# Swapping side chains in a nanobody against glycerol dehydratase

The target is Clostridium glycerol dehydratase, possibly a single domain of it: MINHYLDKPAIVIYKNKDIKNVVDFDELLWGIEEENIPCRVDIKDEKSAEKLAYKAAQDSKLGIGIGIGNDNRLVITHSKLNFGETLFDVDLERDVYILRNLGSNAARIVKGVPLKKYKD

The starting nanobody, numbered sequentially along its chain: QVQLVESGGGLVQAGGSLRLSCTASGRTSSILVMAWFRQAPGKEREFLATVFWSGGSTYYMDSVKGRFTISRDKGKNTVYLQMDSLKPEDTAVYYCTAMLLTPEGESYWGQGTQVTVSS

Computed backbone of the complex, before any changes:
């Protein structure tokens, strides 16, 4: 059953409006989708991935927020973590494979199941 | 470490109800989320529902939404799965999981409890 968009439990992704090409952003979304957990994406003025992720987690009924900042970082956090604490914090200038597994891991936290390895 | 023990499984007639429990022991203060899965013979494990430990928010897969209810009692370190309107297709071993709020994202499985729904 599909609830009204704004009331739907979802992983929330906030992406800075001015960020340059985010290579393989679709891989992040596909990683989440393959785990069958809903997500939504919104564009924000905020440049800091960490601030974006923090706010996204607070707005997520699943408690999982992802921030993609003009600082070229991708941050994943949970609503129970304090600002400055994160689950994942990565540099977007590297491997495409990292985004697919990071998306999967955001969803796997919701399910309480083992996370995929995404880098050293 | 966290140990998880499920209980409440058994034999029930179609249309009936069962309530499963899963009690966590050990380092339970860092539990982030607990969830229920099931596995029918010859099938892959199926995610059913999750509850976030501190705030109690929940999410259900469509296959069980409206029939199953997940809840938790933090004082007893226990998550529940209330299963109503049971169908023969719900026959499976039911497992609970827990994930810790740590950098490693350690997760644990219980041993499972058998639910058999007769026609």
């Amino acid at each position: 059953m599909i609830n009204h968009y704004l009331d739907k439990p979802a992983i929330v992704i906030y992406k800075n409006k001015d960020i340059k090409n985010v290579v393989d952003f679709d891989e992040l979304l596909w990683g989440i989708e393959e785990e069958n957990i809903p997500c939504r994406v919104d564009i924000k003025d905020e440049k800091s991935a960490e601030k974006l992720a923090y706010k996204a987690a607070q707005d997520s009924k699943l408690g999982i927020g992802i921030g993609i900042g003009n600082d070229n970082r991708l941050v994943i956090t949970h609503s129970k973590l304090n600002f400055g604490e994160t689950l994942f914090d990565v540099d977007l200038e590297r491997d495409v494979y990292i985004l697919r597994n990071l998306g999967s891991n955001a969803a796997r936290i919701v399910k309480g199941v083992p996370l995929k390895k995404y880098k050293d | 470490q966290v140990q998880l023990v499920e209980s409440g499984g058994g034999l029930v007639q179609a249309g009936g109800s069962l309530r499963l429990s899963c009690t966590a022991s050990g380092r339970t203060s860092s539990i982030l989320v607990m969830a229920w899965f099931r596995q029918a013979p010859g099938k892959e494990r199926e995610f059913l529902a999750t509850v976030f430990w501190s705030g109690g928010s929940t999410y259900y897969m469509d296959s069980v939404k409206g029939r199953f209810t997940i809840s938790r009692d933090k004082g007893k370190n226990t998550v529940y799965l209330q299963m109503d309107s049971l169908k023969p297709e719900d026959t499976a071993v039911y497992y609970c999981t827990a994930m810790l709020l740590t950098p490693e994202g350690e997760s644990y499985w219980g041993q499972g409890t058998q639910v058999t729904v007769s026609s």

Every structure and binding outcome here is computed rather than measured.

## 1. Serine 57 to glycine

Problem: I'm tempted to drop serine 57 to glycine. Would I miss a better binder?

Solution: No, predicted binding is about the same. In the nanobody's CDR2 loop, Ser57 hydrogen-bonds to the backbone of target Lys61, while glycine makes no lasting contact. That bond seems dispensable, and the starting design remains the current lead.

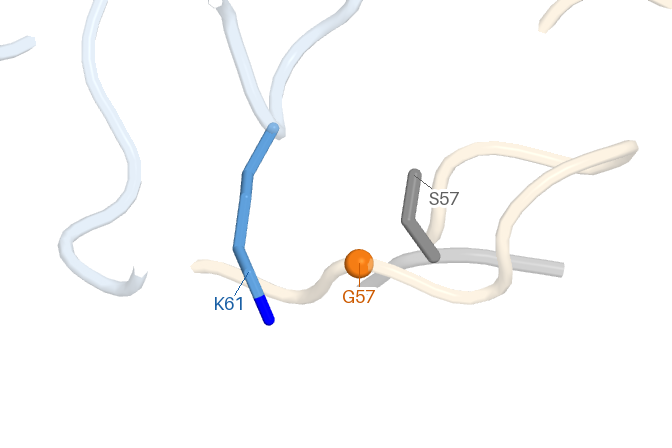
Serine 57 to glycine beside target Lys61, with the old side chain gray, the new orange and target residues blue. Each close-up shows one of several predicted models, with close polar atoms joined by dashes; only those that persist from model to model count as bonds in the text.

## 2. Valine 33 to alanine

Problem: Could you check whether valine 33 to alanine gives the target a stronger partner?

Solution: No, a far weaker one is predicted. Val33 in CDR1 only grazes target Ile109, Val110 and Gly112, yet alanine leaves no reliable binding pose. Valine's extra bulk may fill a gap or support its own loop.

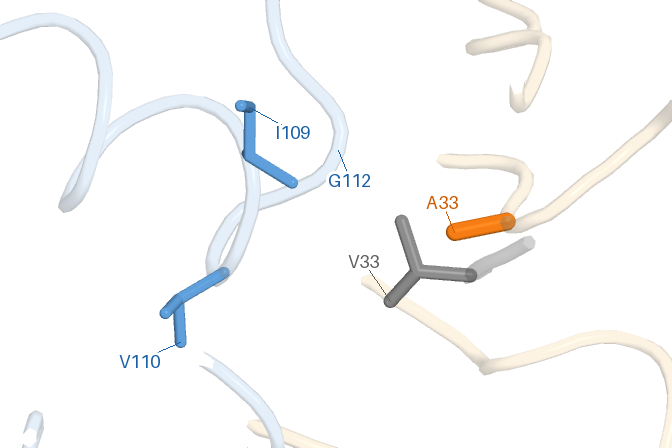
Valine 33 to alanine, with target Ile109, Val110 and Gly112.

## 3. Leucine 101 to proline

Problem: Does leucine 101 to proline gain or lose affinity against the current lead?

Solution: It loses predicted affinity. Leu101 in CDR3 rests against target Leu81, and the proline candidate cannot be placed confidently. Proline may shorten that hydrophobic reach or distort the loop.

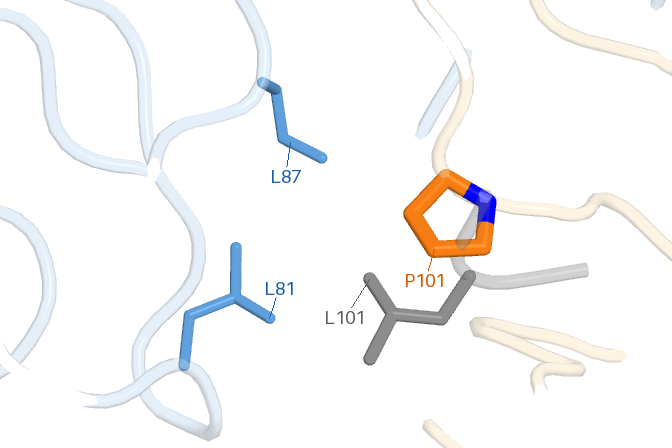
Leucine 101 to proline, with target Leu81 and Leu87.

## 4. Phenylalanine 52 to tyrosine

Problem: Does binding get worse or better with phenylalanine 52 to tyrosine?

Solution: Worse, the prediction suggests. Phe52 in CDR2 lies against target Leu62, His78 and Val110, whereas tyrosine yields no dependable pose. Its added hydroxyl may be too bulky or polar for this mostly hydrophobic patch.

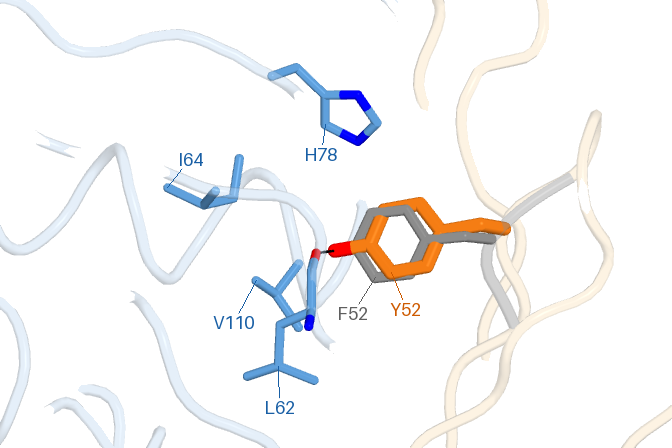
Phenylalanine 52 to tyrosine, with target Leu62, Ile64, His78 and Val110.

## 5. Glycine 105 to tryptophan

Problem: Is glycine 105 to tryptophan going to bind the target worse?

Solution: No, it is predicted to bind better. Gly105 in CDR3 hardly reaches target Leu115, while tryptophan packs against both Leu87 and Leu115. Its broad ring probably covers hydrophobic surface that glycine leaves bare. This candidate becomes the current lead.

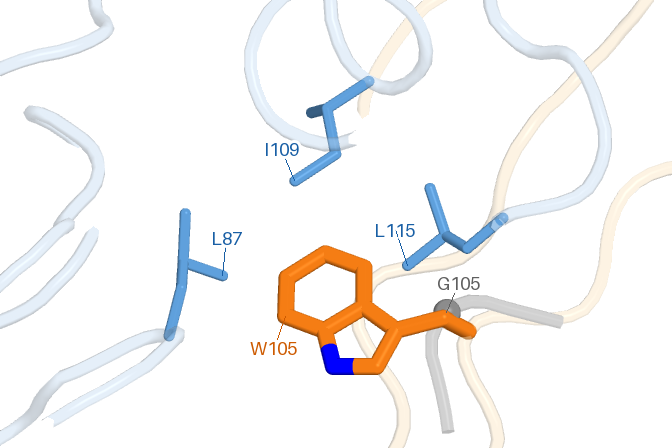
Glycine 105 to tryptophan, with target Leu87, Ile109 and Leu115.

## 6. Leucine 32 to tyrosine

Problem: Would skipping leucine 32 to tyrosine mean missing a better binder?

Solution: No, drop it; predicted binding declines. Leu32 in CDR1 touches target His78. Tyrosine keeps that contact, adds a hydrogen bond to it and reaches target Ile109, so the contacts do not explain the decline.

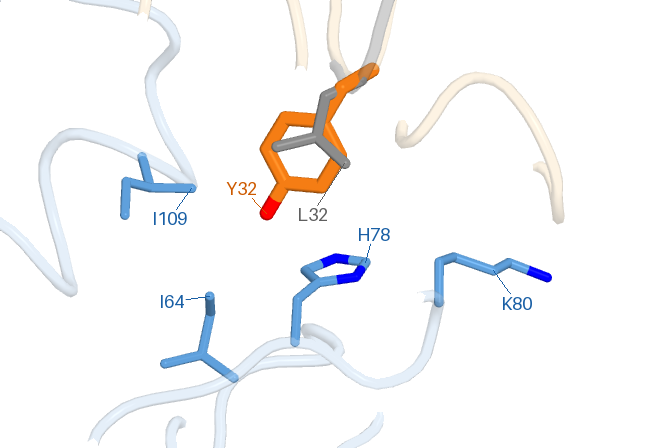
Leucine 32 to tyrosine, with target Ile64, His78, Lys80 and Ile109.

## 7. Valine 33 to serine

Problem: Does valine 33 to serine make a stronger partner than the current lead?

Solution: No, a much weaker one in the prediction. Val33 now packs against target Val110, and serine gives no trustworthy pose. Alanine and serine both lack valine's branched hydrocarbon bulk, which this position appears to need.

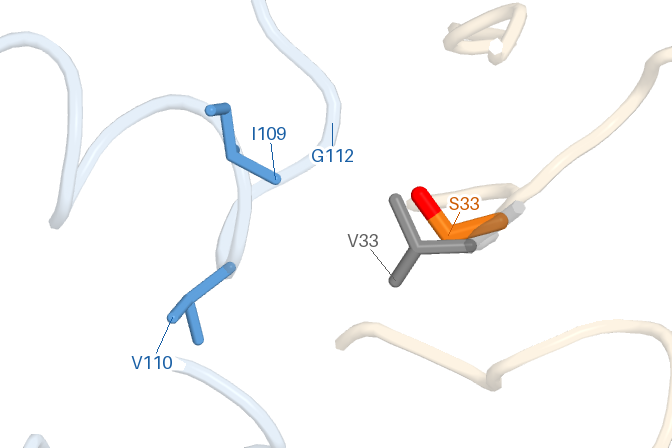
Valine 33 to serine, with target Ile109, Val110 and Gly112.

## 8. Tyrosine 59 to asparagine

Problem: Explain whether tyrosine 59 to asparagine gains or loses affinity.

Solution: It loses a great deal of predicted affinity. Tyr59 in CDR2 spreads across target Pro9, Ile37 and Pro38; with asparagine, the pose is uncertain. Aromatic rings pack well against prolines, and a short amide probably cannot substitute.

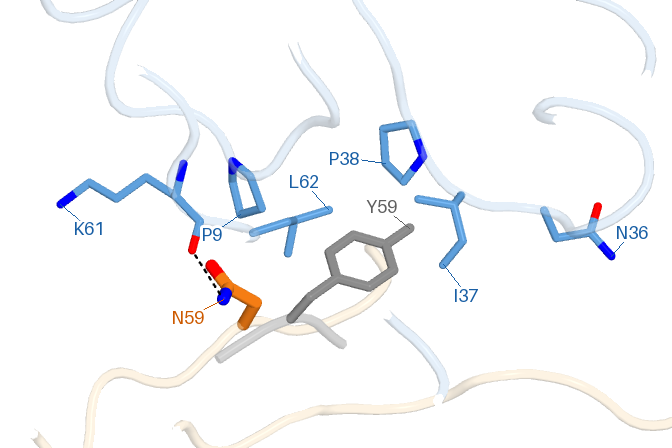
Tyrosine 59 to asparagine, with target residues including Pro9, Ile37 and Pro38.

## 9. Methionine 99 to tyrosine

Problem: Can you tell me whether methionine 99 to tyrosine helps or harms binding?

Solution: It harms predicted binding badly. Met99 in CDR3 nestles against target Ile109, Gly112 and Leu115, but the tyrosine candidate has no convincing pose. A rigid, polar-tipped ring may not fit where a flexible nonpolar chain does.

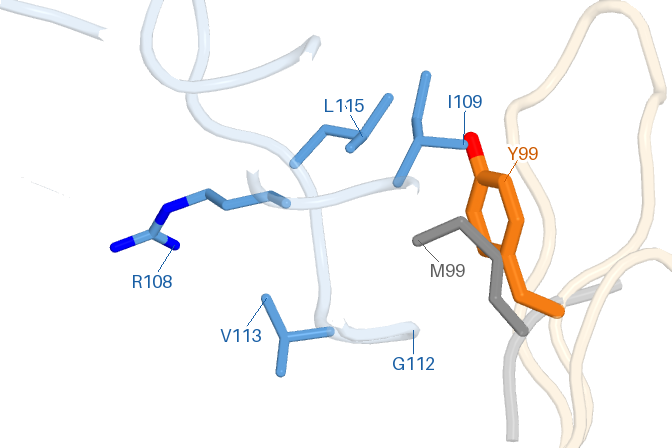
Methionine 99 to tyrosine, with target residues including Ile109, Gly112 and Leu115.

## 10. Tyrosine 59 to proline

Problem: Will tyrosine 59 to proline bind worse than the current lead?

Solution: Yes, far worse, as modelled. Tyr59's packing against target Pro9, Ile37 and Pro38 gives way to an unreliable pose. Like asparagine, proline lacks the aromatic face, and it may also strain the backbone.

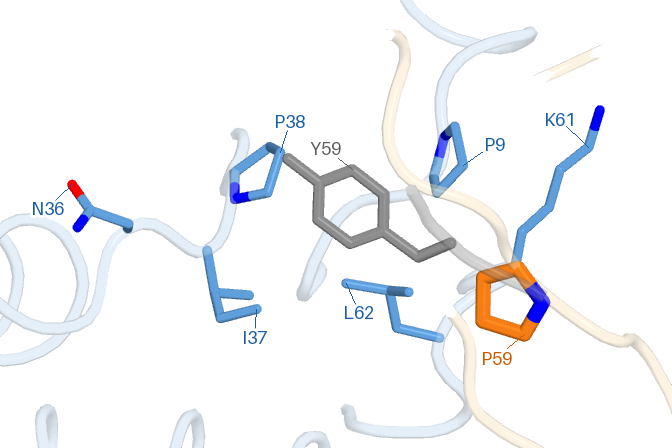
Tyrosine 59 to proline, with target residues including Pro9, Ile37 and Pro38.

## 11. Serine 107 to phenylalanine

Problem: If I drop serine 107 to phenylalanine, do I miss a better binder?

Solution: No, binding is expected to decline. Ser107 in CDR3 sits against target Val113 and Pro114, and phenylalanine adds Gly112. However, nanobody Phe37 and Thr97 lose their contacts with target Lys111, and nanobody Phe47 leaves target Ile37. The ring may wedge the partners apart.

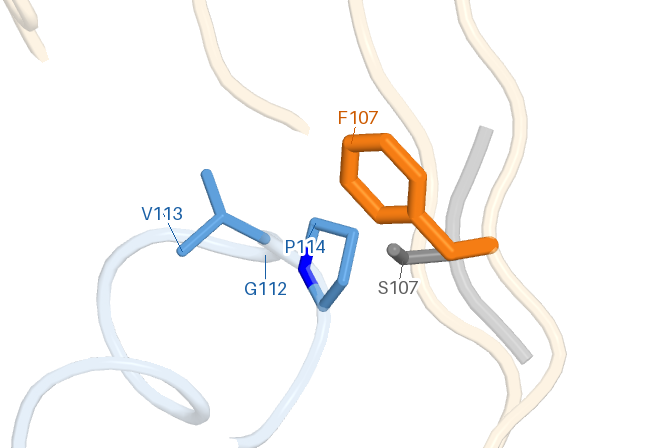
Serine 107 to phenylalanine, with target Gly112, Val113 and Pro114.

## 12. Serine 57 to threonine

Problem: Could you check whether serine 57 to threonine gives a stronger partner?

Solution: Yes, a stronger one is predicted. Serine's hydrogen bond to the backbone of target Lys61 gives way to a faint touch, so the contacts do not explain the gain. Branched threonine might steady CDR2 in a way serine and glycine cannot. It joins Trp105 in the current lead.

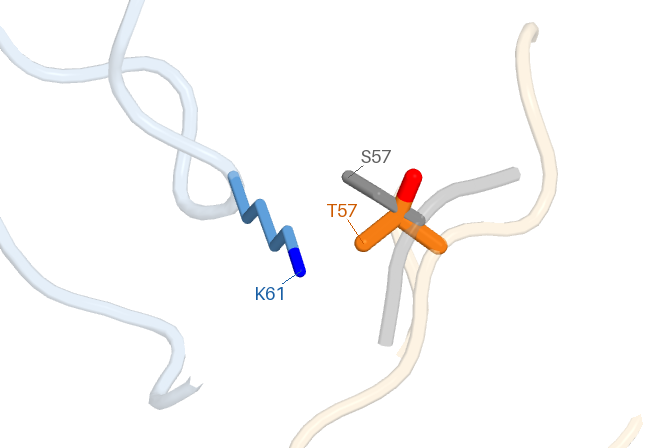
Serine 57 to threonine, with target Lys61.

## 13. Serine 54 to arginine

Problem: Does serine 54 to arginine gain or lose affinity?

Solution: Predicted affinity falls sharply. Ser54 in CDR2 just brushes target Lys80, whereas arginine packs against it, bringing two positive charges together. Repulsion probably outweighs the added packing, including new contacts by nanobody Thr57 and Met99. Nanobody Tyr59 also loses target Pro9.

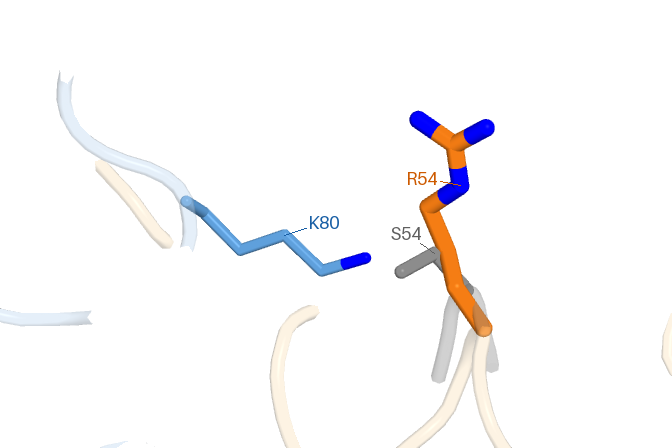
Serine 54 to arginine, with target Lys80.

## 14. Threonine 50 to valine

Problem: Does binding get worse or better with threonine 50 to valine?

Solution: Worse, by prediction. Thr50 in CDR2 hydrogen-bonds to the backbone of target Val110, and valine can only lean against that residue. Nanobody Phe52 also loses Val110, while nanobody Trp105 trades target Leu115 for His78. Since threonine and valine are similarly shaped, the hydroxyl is probably what matters.

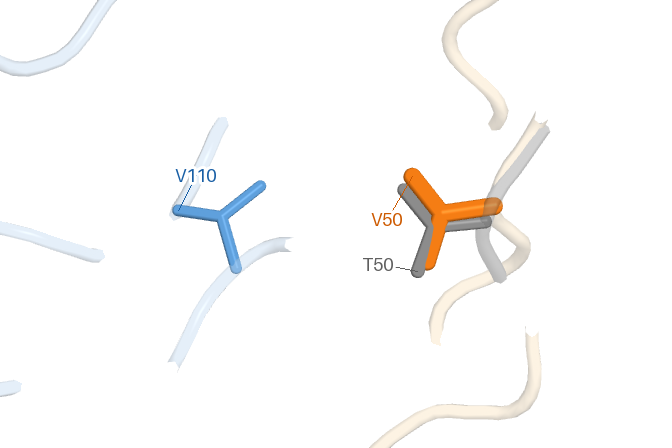
Threonine 50 to valine, with target Val110.

## 15. Tyrosine 59 to alanine

Problem: Is tyrosine 59 to alanine going to bind worse?

Solution: Yes, predicted binding is much worse. Tyr59 covers target Pro9, Ile37, Pro38 and Leu62, while alanine keeps only Pro9. Nanobody Phe52 also loses target Leu62 and Val110, suggesting that the tyrosine ring helps seat CDR2.

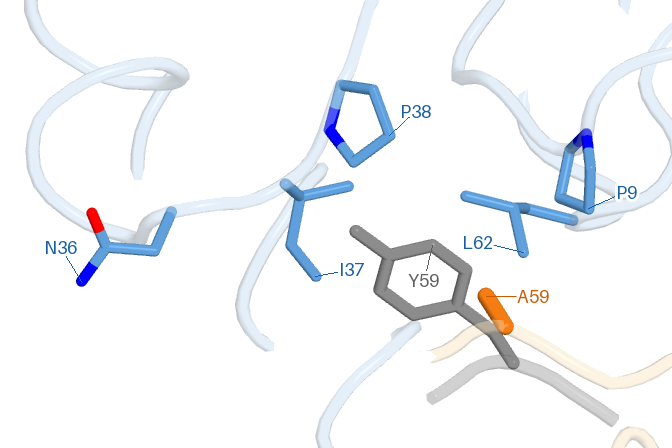
Tyrosine 59 to alanine, with target Pro9, Asn36, Ile37, Pro38 and Leu62.

## 16. Serine 107 to asparagine

Problem: I'm tempted to drop serine 107 to asparagine. Would I miss a better binder?

Solution: No, drop it; predicted binding declines steeply. Asparagine keeps serine's contact with target Pro114 but trades Val113 for a hydrogen bond to the Gly112 backbone. Nanobody Thr57 and Tyr59 gain hydrogen bonds too, though Tyr59 loses target Pro9. As with phenylalanine here, framework Phe37 and Phe47 part from target Lys111 and Ile37, respectively, so a larger side chain may tilt the nanobody.

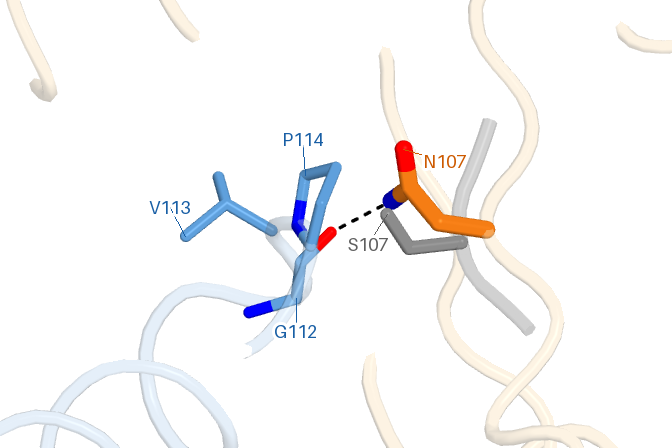
Serine 107 to asparagine, with target Gly112, Val113 and Pro114.

## 17. Methionine 99 to glutamate

Problem: Does methionine 99 to glutamate give the target a stronger partner?

Solution: No, a far weaker one is computed. Met99 packs against target Ile109, Gly112 and Leu115, while glutamate leaves the pose unresolved. Burying a charge is costly, and like tyrosine, glutamate probably brings unwelcome polarity to this patch.

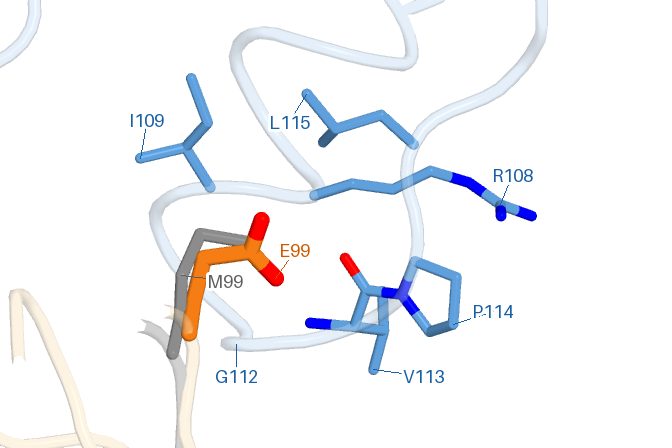
Methionine 99 to glutamate, with target residues including Ile109, Gly112 and Leu115.

## 18. Phenylalanine 52 to methionine

Problem: Explain whether phenylalanine 52 to methionine gains or loses affinity.

Solution: It gains predicted affinity. Methionine keeps phenylalanine's contacts with target Leu62 and Val110 but gives up His78. Nanobody Leu32 gains target Lys80, nanobody Ala35 gains target Lys111, and nanobody Thr57 takes over target Pro9 from Tyr59. A slimmer, flexible side chain may let the surfaces settle together, which also fits the decline with bulkier tyrosine. This candidate becomes the current lead.

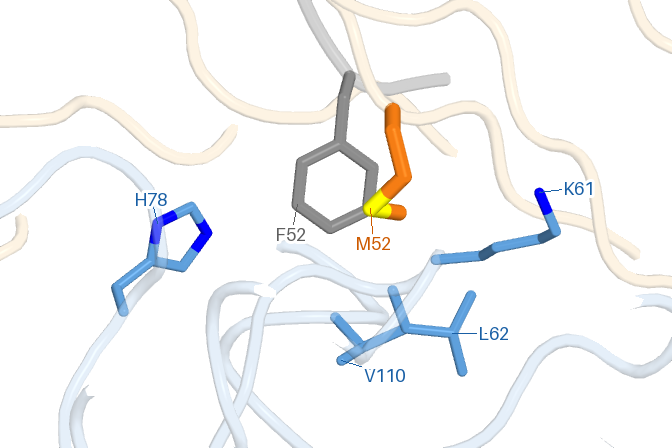
Phenylalanine 52 to methionine, with target Lys61, Leu62, His78 and Val110.

## What this target wants from a binder

The best design carries glycine 105 to tryptophan, serine 57 to threonine and phenylalanine 52 to methionine. Its interface is confidently modelled, and it is predicted to bind far better than the start.

Its sequence: QVQLVESGGGLVQAGGSLRLSCTASGRTSSILVMAWFRQAPGKEREFLATVMWSGGTTYYMDSVKGRFTISRDKGKNTVYLQMDSLKPEDTAVYYCTAMLLTPEWESYWGQGTQVTVSS

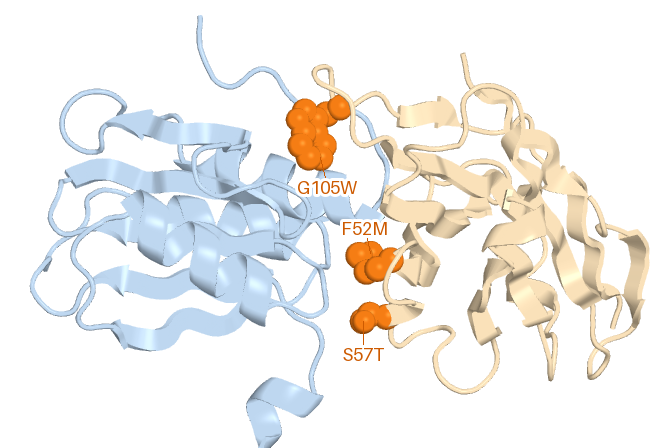
The final complex, with the target pale blue, the nanobody pale orange and the changed side chains as orange spheres.

The predictions favor hydrophobic packing around the target's stretch from Ile109 to Leu115. On the nanobody, that means branched Val33, flexible nonpolar Met52 and Met99, and a broad Trp105, which finally reaches target His78, Leu81, Leu87, Ile109 and Leu115. Framework Phe37, Phe47 and Trp109 add packing, while Thr50 and Thr97 hydrogen-bond to the backbone of target Val110 and Lys111, respectively.

They also favor the nanobody's aromatic Tyr59 over target Ile37 and Pro38, Thr57 beside target Lys61, leucines at 32 and 101, and small serines at 54 and 107.

They disfavor shrinking nanobody positions 33 or 59, enlarging 107, removing the hydroxyl at 50, and placing tyrosine at 32 or 52, proline at 101, polar groups at 99 or positive charge beside target Lys80. Added contacts can accompany weaker predicted binding, so judge each swap by what happens across the whole interface.